# Mutations in a minibinder against a glutaredoxin-like protein

The target is a glutaredoxin-like protein from Erysiphaceae.

Target sequence: MIHSVQRSIHSIRITLFTRVNCSLCVDAKKTLAEVQKIRPFEYREINVMDPESKDWRDIYEFDTPVECAKLSSHAQKLMHRFKSQDVVAKMVLVETKAG

Starting design: SKADEEEAARIARSLQYALSPGDVEHARESAARRLKALRRVAKKVSRSVLRRDVRAQIEVIRKRFSPGNEVAQSVIRELEEIIQ

This is the structural model for those sequences.
């Protein structure tokens, strides 16, 4: 079955750190949606301004959007402005280091 | 107000997160965004409270980052200007 998403060690998780009133965050979501059409990953979004995200607010509030691609113990980040090719490059790096 | 004082302290502490290893240009941009935010809230905080909290952060940055870290040194200079 080619559409099954496995919870295996082969699935990259991309976390997008966002905030309200953030036009760059809108652009980042569109970029990630385009990449997802051609490369599978698990998507998670964290609003850094939510009260339960206080630690993330301190780290990322001024740099959103922040994209973190993680596989196993390896992570790669993009900040603020990035394109589809940047997202793919970081995914490749994480896969290479994990493999 | 007390809320403004807490916000100024929080923004000042956040400057260390801009100074992570890696891309120097992103570090400069992140620090600039945080310094701009600090300048805005600084107008609402007493000078003595601002100086206390900013001086403490300058010492944190001096201890954590080498004198050769150009972005860190630039941040220290701008913090000193803010509390002049």

The structures and the binding outcomes below all come from computation, and none has been measured.

## p.Arg10Val, p.Arg34Ile and p.Ala37Phe

What happens when the starting design, the first template, takes three mutations at once? On binder helix 1, Arg10 forms salt bridges with target Asp58 and Glu61, though target Arg57 is also close. On helix 2, Arg34 pairs with Asp63, hydrogen-bonds to the backbone of Ile59 and lies against Phe62, which Ala37 also touches.

Result: The variant is predicted to bind much more weakly, so the template stays. The model finds no reliable placement for it. Losing two positive charges facing acidic residues probably hurts, but Phe37 may contribute too.

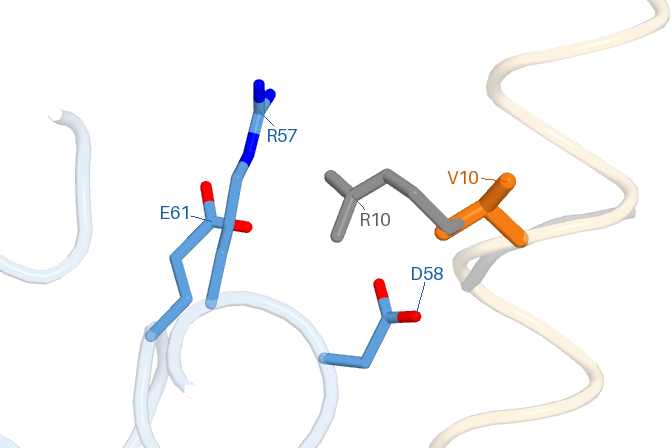
Binder p.Arg10Val near target Arg57, Asp58 and Glu61, with the old side chain in gray, the new one in orange and the target's residues in blue. Only one of the repeated predictions is pictured each time, with dashes for its possible hydrogen bonds; the discussion ignores those that don't recur across predictions.

## p.Val24Thr

Does a polar side chain suit binder position 24? Val24 sits in a loop and has no lasting contact with the target.

Result: This variant is predicted to bind more weakly, and the template is kept. Its pose is unreliable, and since Val24 touches nothing on the target, the contacts don't explain the loss.

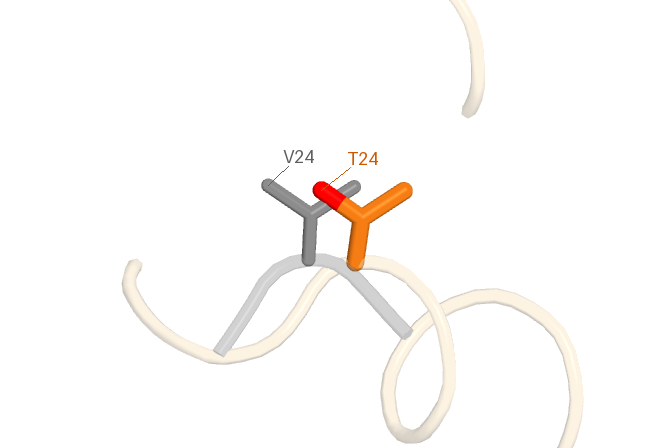
Binder p.Val24Thr, with no target residue close enough to be drawn.

## p.Arg10Tyr, p.Ser30Ala and p.Ala37Gly

Can the binder do without Arg10's charge if an aromatic ring replaces it, while two helix 2 residues shrink? Arg10 has its salt bridges with Asp58 and Glu61, Ser30 hydrogen-bonds to Asp63, and Ala37 rests on Phe62.

Result: Much weaker binding is predicted, and the template doesn't change. No dependable pose emerges. Tyrosine can't replace arginine's positive charge, and Ala30 can't hydrogen-bond through its side chain, but the three effects can't be separated.

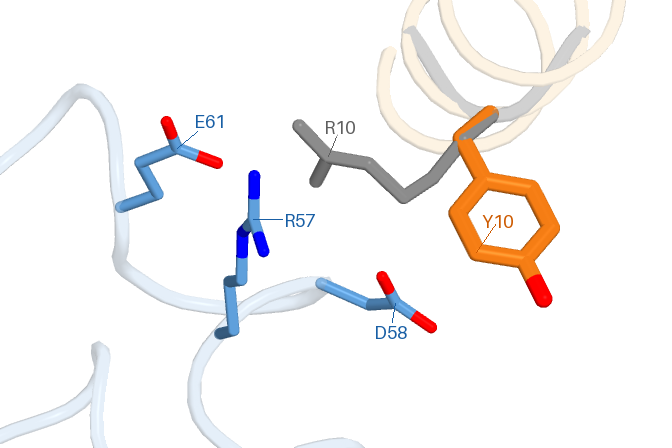
Binder p.Arg10Tyr near target Arg57, Asp58 and Glu61.

## p.Pro21Leu

What does leucine do at position 21, in helix 1? Pro21 has no lasting target contact.

Result: The variant is predicted to bind about as well as the template, which is retained. Leu21 now rests on target Met79, and Arg34 gains a hydrogen bond to the backbone of Asp58. The greasy contact is plausible chemistry, yet it brings no predicted gain here.

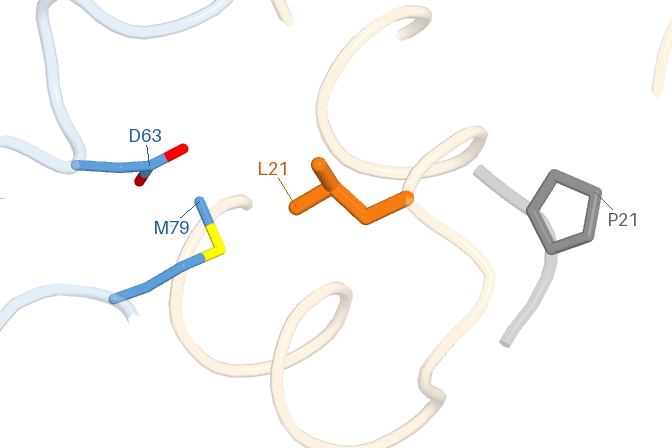
Binder p.Pro21Leu near target Asp63 and Met79.

## p.Tyr17His and p.Arg34Phe

Could two different rings serve at positions 17 and 34? Tyr17, on helix 1, lies against Asp58 and Ile59. Arg34 holds Asp63 by charge, bonds to the backbone of Ile59 and covers Phe62.

Result: It is predicted to bind much more weakly, leaving the template in place. The new contacts can't be read with confidence. Phenylalanine could still meet Phe62 but can't pair with Asp63, a likely part of the loss; histidine's share is unknown.

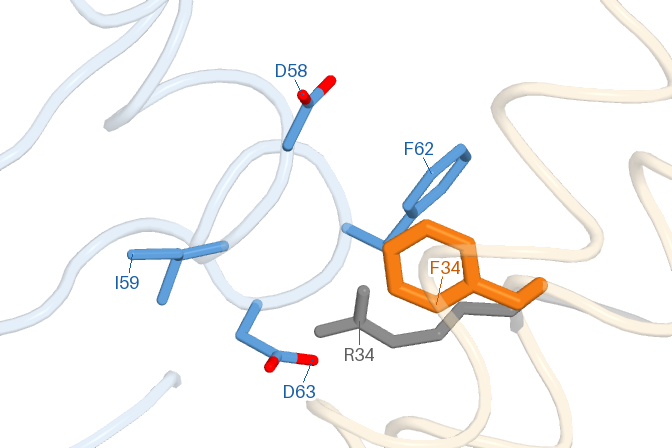
Binder p.Arg34Phe near target Asp58, Ile59, Phe62 and Asp63.

## p.Ser48Ala

Does a small change on helix 3 matter? Ser48 makes no lasting contact with the target.

Result: No real difference in binding is predicted, and the template stands. Ala48 doesn't touch the target either, which fits the flat outcome.

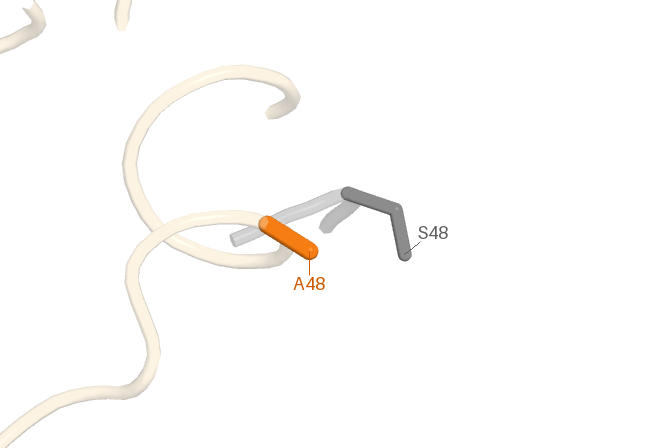
Binder p.Ser48Ala, with no target residue close enough to be drawn.

## p.Arg10Trp and p.Arg33Tyr

Can large aromatics replace two arginines? Arg10 pairs with Asp58 and Glu61. On helix 2, Arg33 pairs with Asp63, hydrogen-bonds to His80 and to the backbone of Phe62, and lies against both of those residues.

Result: The prediction is much weaker binding, and the template remains. The model doesn't settle on a pose. Both mutations remove a positive charge from an acidic patch, the likeliest shared fault.

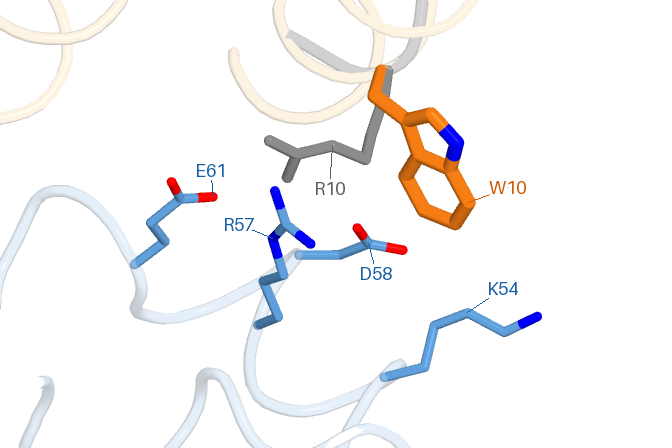
Binder p.Arg10Trp near target Lys54, Arg57, Asp58 and Glu61.

## p.Glu6Lys and p.Ser48Ala

What if a charge is reversed at position 6, on helix 1, alongside the helix 3 mutation? Neither Glu6 nor Ser48 has a lasting target contact.

Result: The variant is predicted to bind about equally well, so the template is unchanged. Lys6 and Ala48 also stay clear of the target, consistent with little effect.

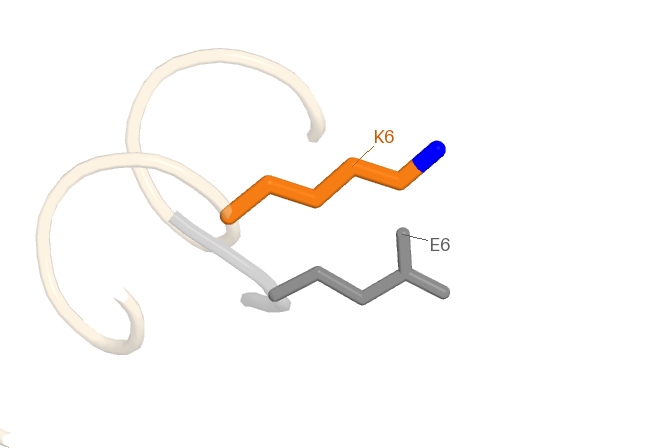
Binder p.Glu6Lys, with no target residue close enough to be drawn.

## p.Glu7Lys, p.Arg33Gln and p.Arg34Ile

Does the interface survive when three charged residues change together? Glu7, on helix 1, makes only slight contact with target Arg57. Arg33 and Arg34 both pair with Asp63 and touch Phe62, and each hydrogen-bonds to the target's backbone.

Result: Far weaker binding is predicted, and the template holds. No trustworthy pose is available. Glutamine is polar but uncharged and isoleucine is neither, so Asp63 probably loses its partners; Lys7 may also repel Arg57.

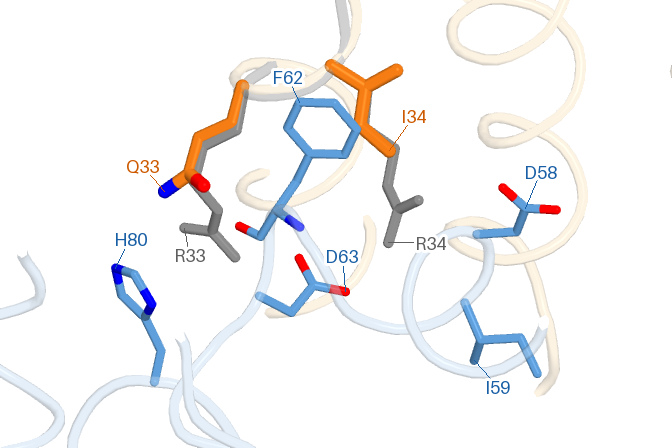
Binder p.Arg33Gln and p.Arg34Ile near target Asp58, Ile59, Phe62, Asp63 and His80.

## p.Arg10Glu and p.Tyr17Phe

How does the site respond to a reversed charge at position 10 and a lost hydroxyl at position 17? Arg10 forms salt bridges with Asp58 and Glu61; Tyr17 lies against Asp58 and Ile59.

Result: This variant is predicted to bind much more weakly, and the template is kept. Its placement is uncertain. Glu10 would bring negative charge towards two acidic residues, so repulsion is a reasonable inference, though Phe17 isn't tested alone.

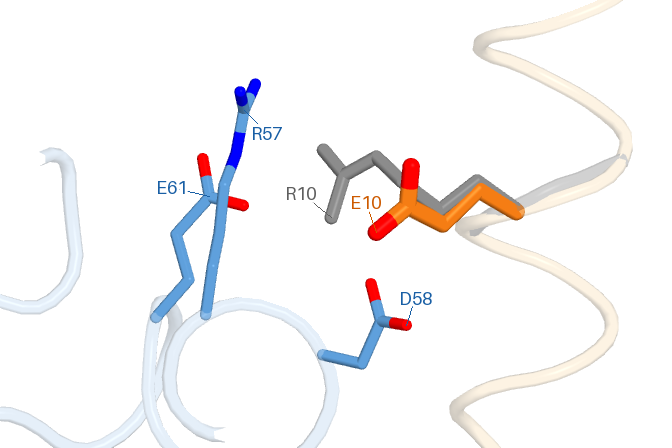
Binder p.Arg10Glu near target Arg57, Asp58 and Glu61.

## p.Arg10Leu and p.Arg33Gln

Would a greasy residue at 10 and a neutral polar one at 33 be enough? Arg10 pairs with Asp58 and Glu61, while Arg33 pairs with Asp63 and engages Phe62 and His80.

Result: Binding is predicted to be much weaker, and the template persists. Again the pose is unreliable. Neither replacement can form a salt bridge, which probably matters, but the two losses are entangled.

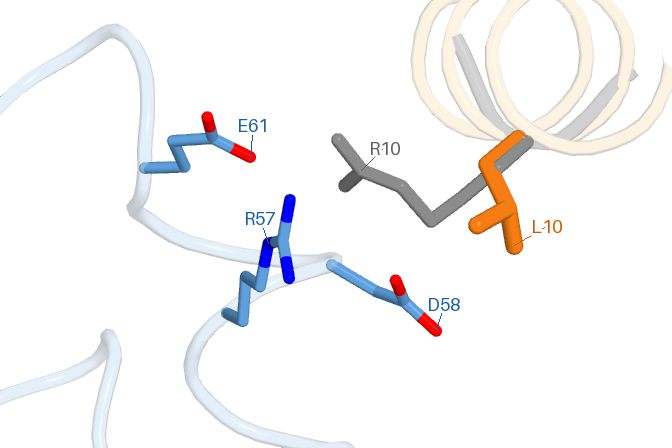
Binder p.Arg10Leu near target Arg57, Asp58 and Glu61.

## p.Arg34Ala

What is Arg34 worth by itself? It pairs with Asp63, hydrogen-bonds to the backbone of Ile59 and lies against Phe62.

Result: With this single mutation, the binder is predicted to bind much more weakly, and the template stays. The model offers no dependable pose. Alanine has neither the charge nor the reach of arginine, so the loss probably reflects those missing contacts.

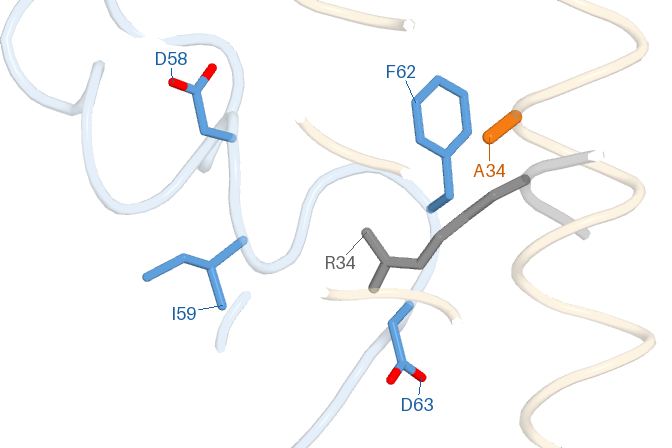
Binder p.Arg34Ala near target Asp58, Ile59, Phe62 and Asp63.

## p.Ser20Glu and p.His26Asp

Can two acidic residues help where the template has no lasting contacts? Ser20 is on helix 1 and His26 on helix 2.

Result: The variant is predicted to bind more tightly and becomes the template. Asp26 now lies against target Met79, while Glu20 still touches nothing. That one contact hardly explains the gain, and the two mutations can't be credited separately.

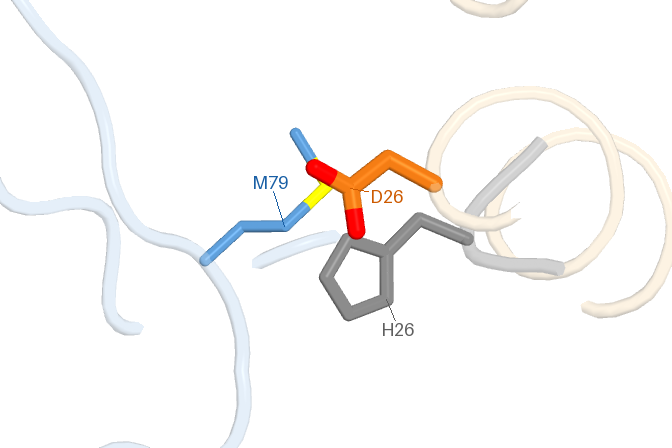
Binder p.His26Asp near target Met79.

## p.Tyr17Ile

Is a ring needed at position 17? Tyr17 lies against Asp58 and Ile59.

Result: Tighter binding is predicted, and this variant is the new template. Ile17 makes only slight contact with the same two residues, so the contacts don't account for the improvement. Isoleucine's greasy side chain may simply suit this spot better.

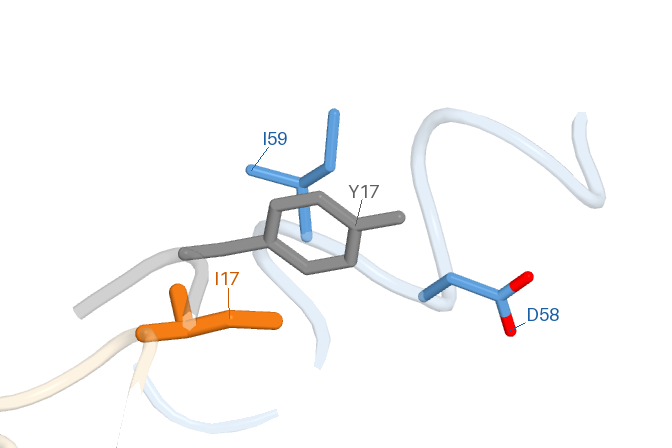
Binder p.Tyr17Ile near target Asp58 and Ile59.

## p.Asp26Tyr

What if the recently introduced Asp26 becomes a large aromatic? It currently rests on Met79.

Result: The variant is predicted to bind much more weakly and isn't carried forward. No reliable pose shows what Tyr26 touches. Its bulk, or the loss of negative charge, may be the problem.

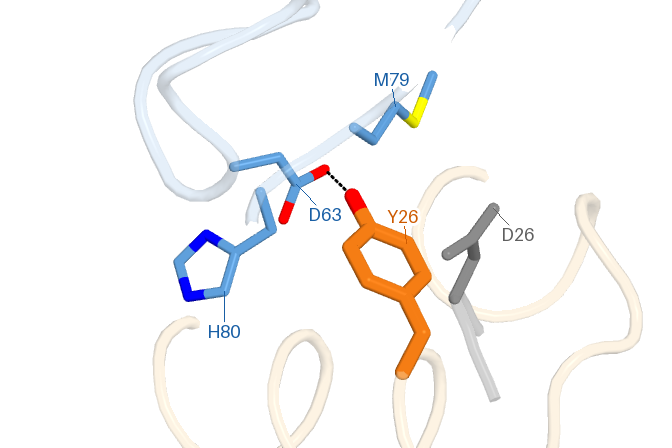
Binder p.Asp26Tyr near target Asp63, Met79 and His80.

## p.Asp26Tyr, p.Glu29His and p.Arg33Tyr

Do two more helix 2 mutations change the picture for Tyr26? Asp26 rests on Met79. Glu29 lies against His80 and pairs with Arg81. Arg33 hydrogen-bonds to the backbone of Phe62 and Thr64 and covers Phe62 and His80, with Arg81's like charge nearby.

Result: It is predicted to bind much more weakly, so the template stays. The binder shifts. Tyr26 hydrogen-bonds to Asp63 and spreads over Lys77, Leu78 and Met79; His29 meets Met79, and Tyr33 keeps only His80. Ser14 reaches Phe62 and Ile17 rests on Ile59, but Ala37 leaves Phe62. The lost salt bridge and backbone hydrogen bonds probably outweigh the new contacts.

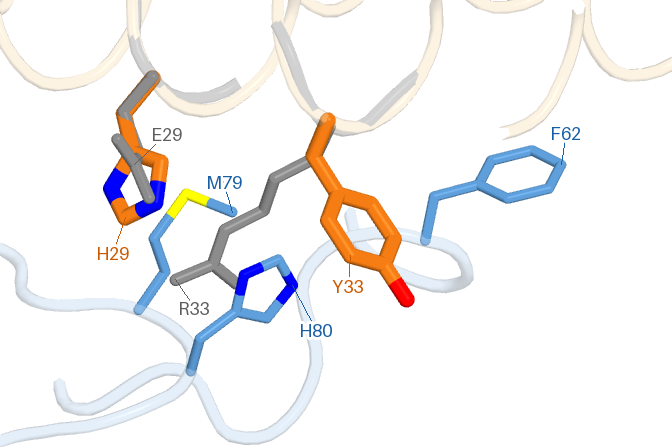
Binder p.Arg33Tyr and p.Glu29His near target Phe62, Met79 and His80.

## p.Ser1Gly, p.Pro21Leu and p.Val24Thr

How do two mutations seen earlier behave together on the current template, with a third at the chain's start? Ser1 and Val24 lie in loops and Pro21 on helix 1; none has a lasting target contact.

Result: Tighter binding is predicted, and the variant becomes the template. Leu21 settles on Met79, a sensible greasy pairing, while Gly1 and Thr24 touch nothing. The gain belongs to the set: on the starting design, p.Pro21Leu alone is neutral and p.Val24Thr alone is weaker.

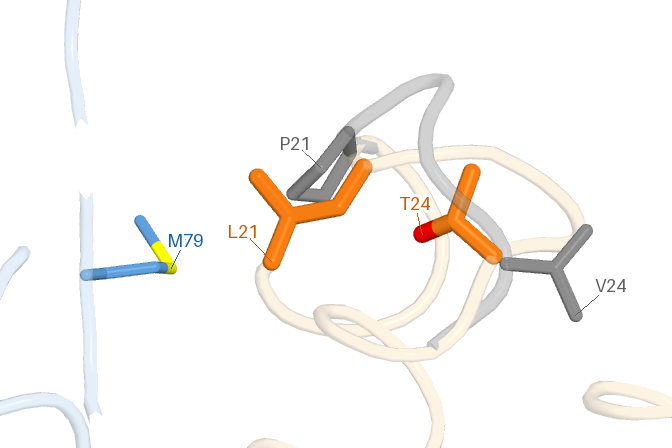
Binder p.Pro21Leu and p.Val24Thr near target Met79.

## p.Arg10Phe, p.Glu29Leu and p.Arg33Leu

Can greasy side chains replace three charged ones? Arg10 pairs with Glu61, Glu29 pairs with Arg81 and lies against His80, and Arg33 bonds to the backbone of Phe62 and Thr64 while covering Phe62 and His80.

Result: Much weaker binding is predicted, and the template remains. Phe10 lies against Asp58, Leu29 against His80 and Leu33 against Phe62, while Asp26 gains contact and a hydrogen bond with His80. Some surface contact survives, but both salt bridges go, which probably costs more.

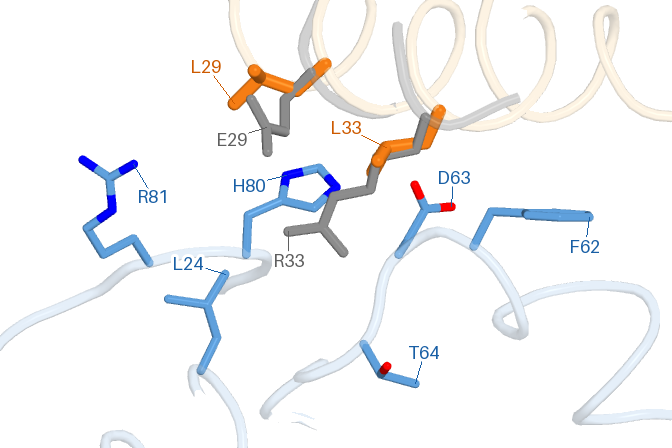
Binder p.Arg33Leu and p.Glu29Leu near target Leu24, Phe62, Asp63, Thr64, His80 and Arg81.

## The final design

The best design is the last template, carrying p.Ser1Gly, p.Tyr17Ile, p.Ser20Glu, p.Pro21Leu, p.Val24Thr and p.His26Asp. It is predicted to bind much more tightly than the starting design.

Final design: GKADEEEAARIARSLQIALELGDTEDARESAARRLKALRRVAKKVSRSVLRRDVRAQIEVIRKRFSPGNEVAQSVIRELEEIIQ

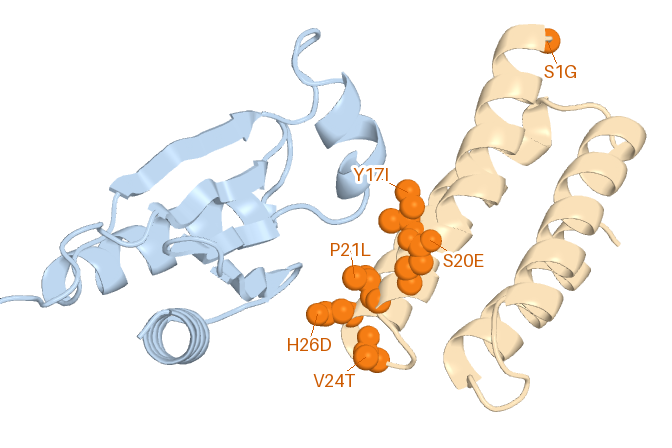
The whole final complex, with the target in pale blue, the binder in pale orange and the changed side chains as orange spheres.

## What this target wants from a binder

The predictions favor positive charge facing the target's acidic residues. Arg34 has the clearest case: alanine alone is costly there, and isoleucine and phenylalanine also fail in company. It supplies charge for Asp63, a hydrogen bond to the backbone of Ile59 and cover for Phe62. Arg10, facing Glu61, and Arg33, reaching Phe62, Thr64 and His80, also look worth keeping, though every replacement there comes with other mutations.

Glu29 suits Arg81, with the same caution. Near Met79, leucine at 21 is reasonable, and aspartate at 26 is favored over tyrosine. At 17, isoleucine is favored over tyrosine, for reasons the contacts don't show. Ser30 and Ala37 make useful-looking contacts, but their own worth is unresolved.

The main things to avoid are trading the arginines for greasy, aromatic or neutral residues, and putting negative charge at position 10. Positions 6 and 48, away from the target, appear tolerant of the mutations tried.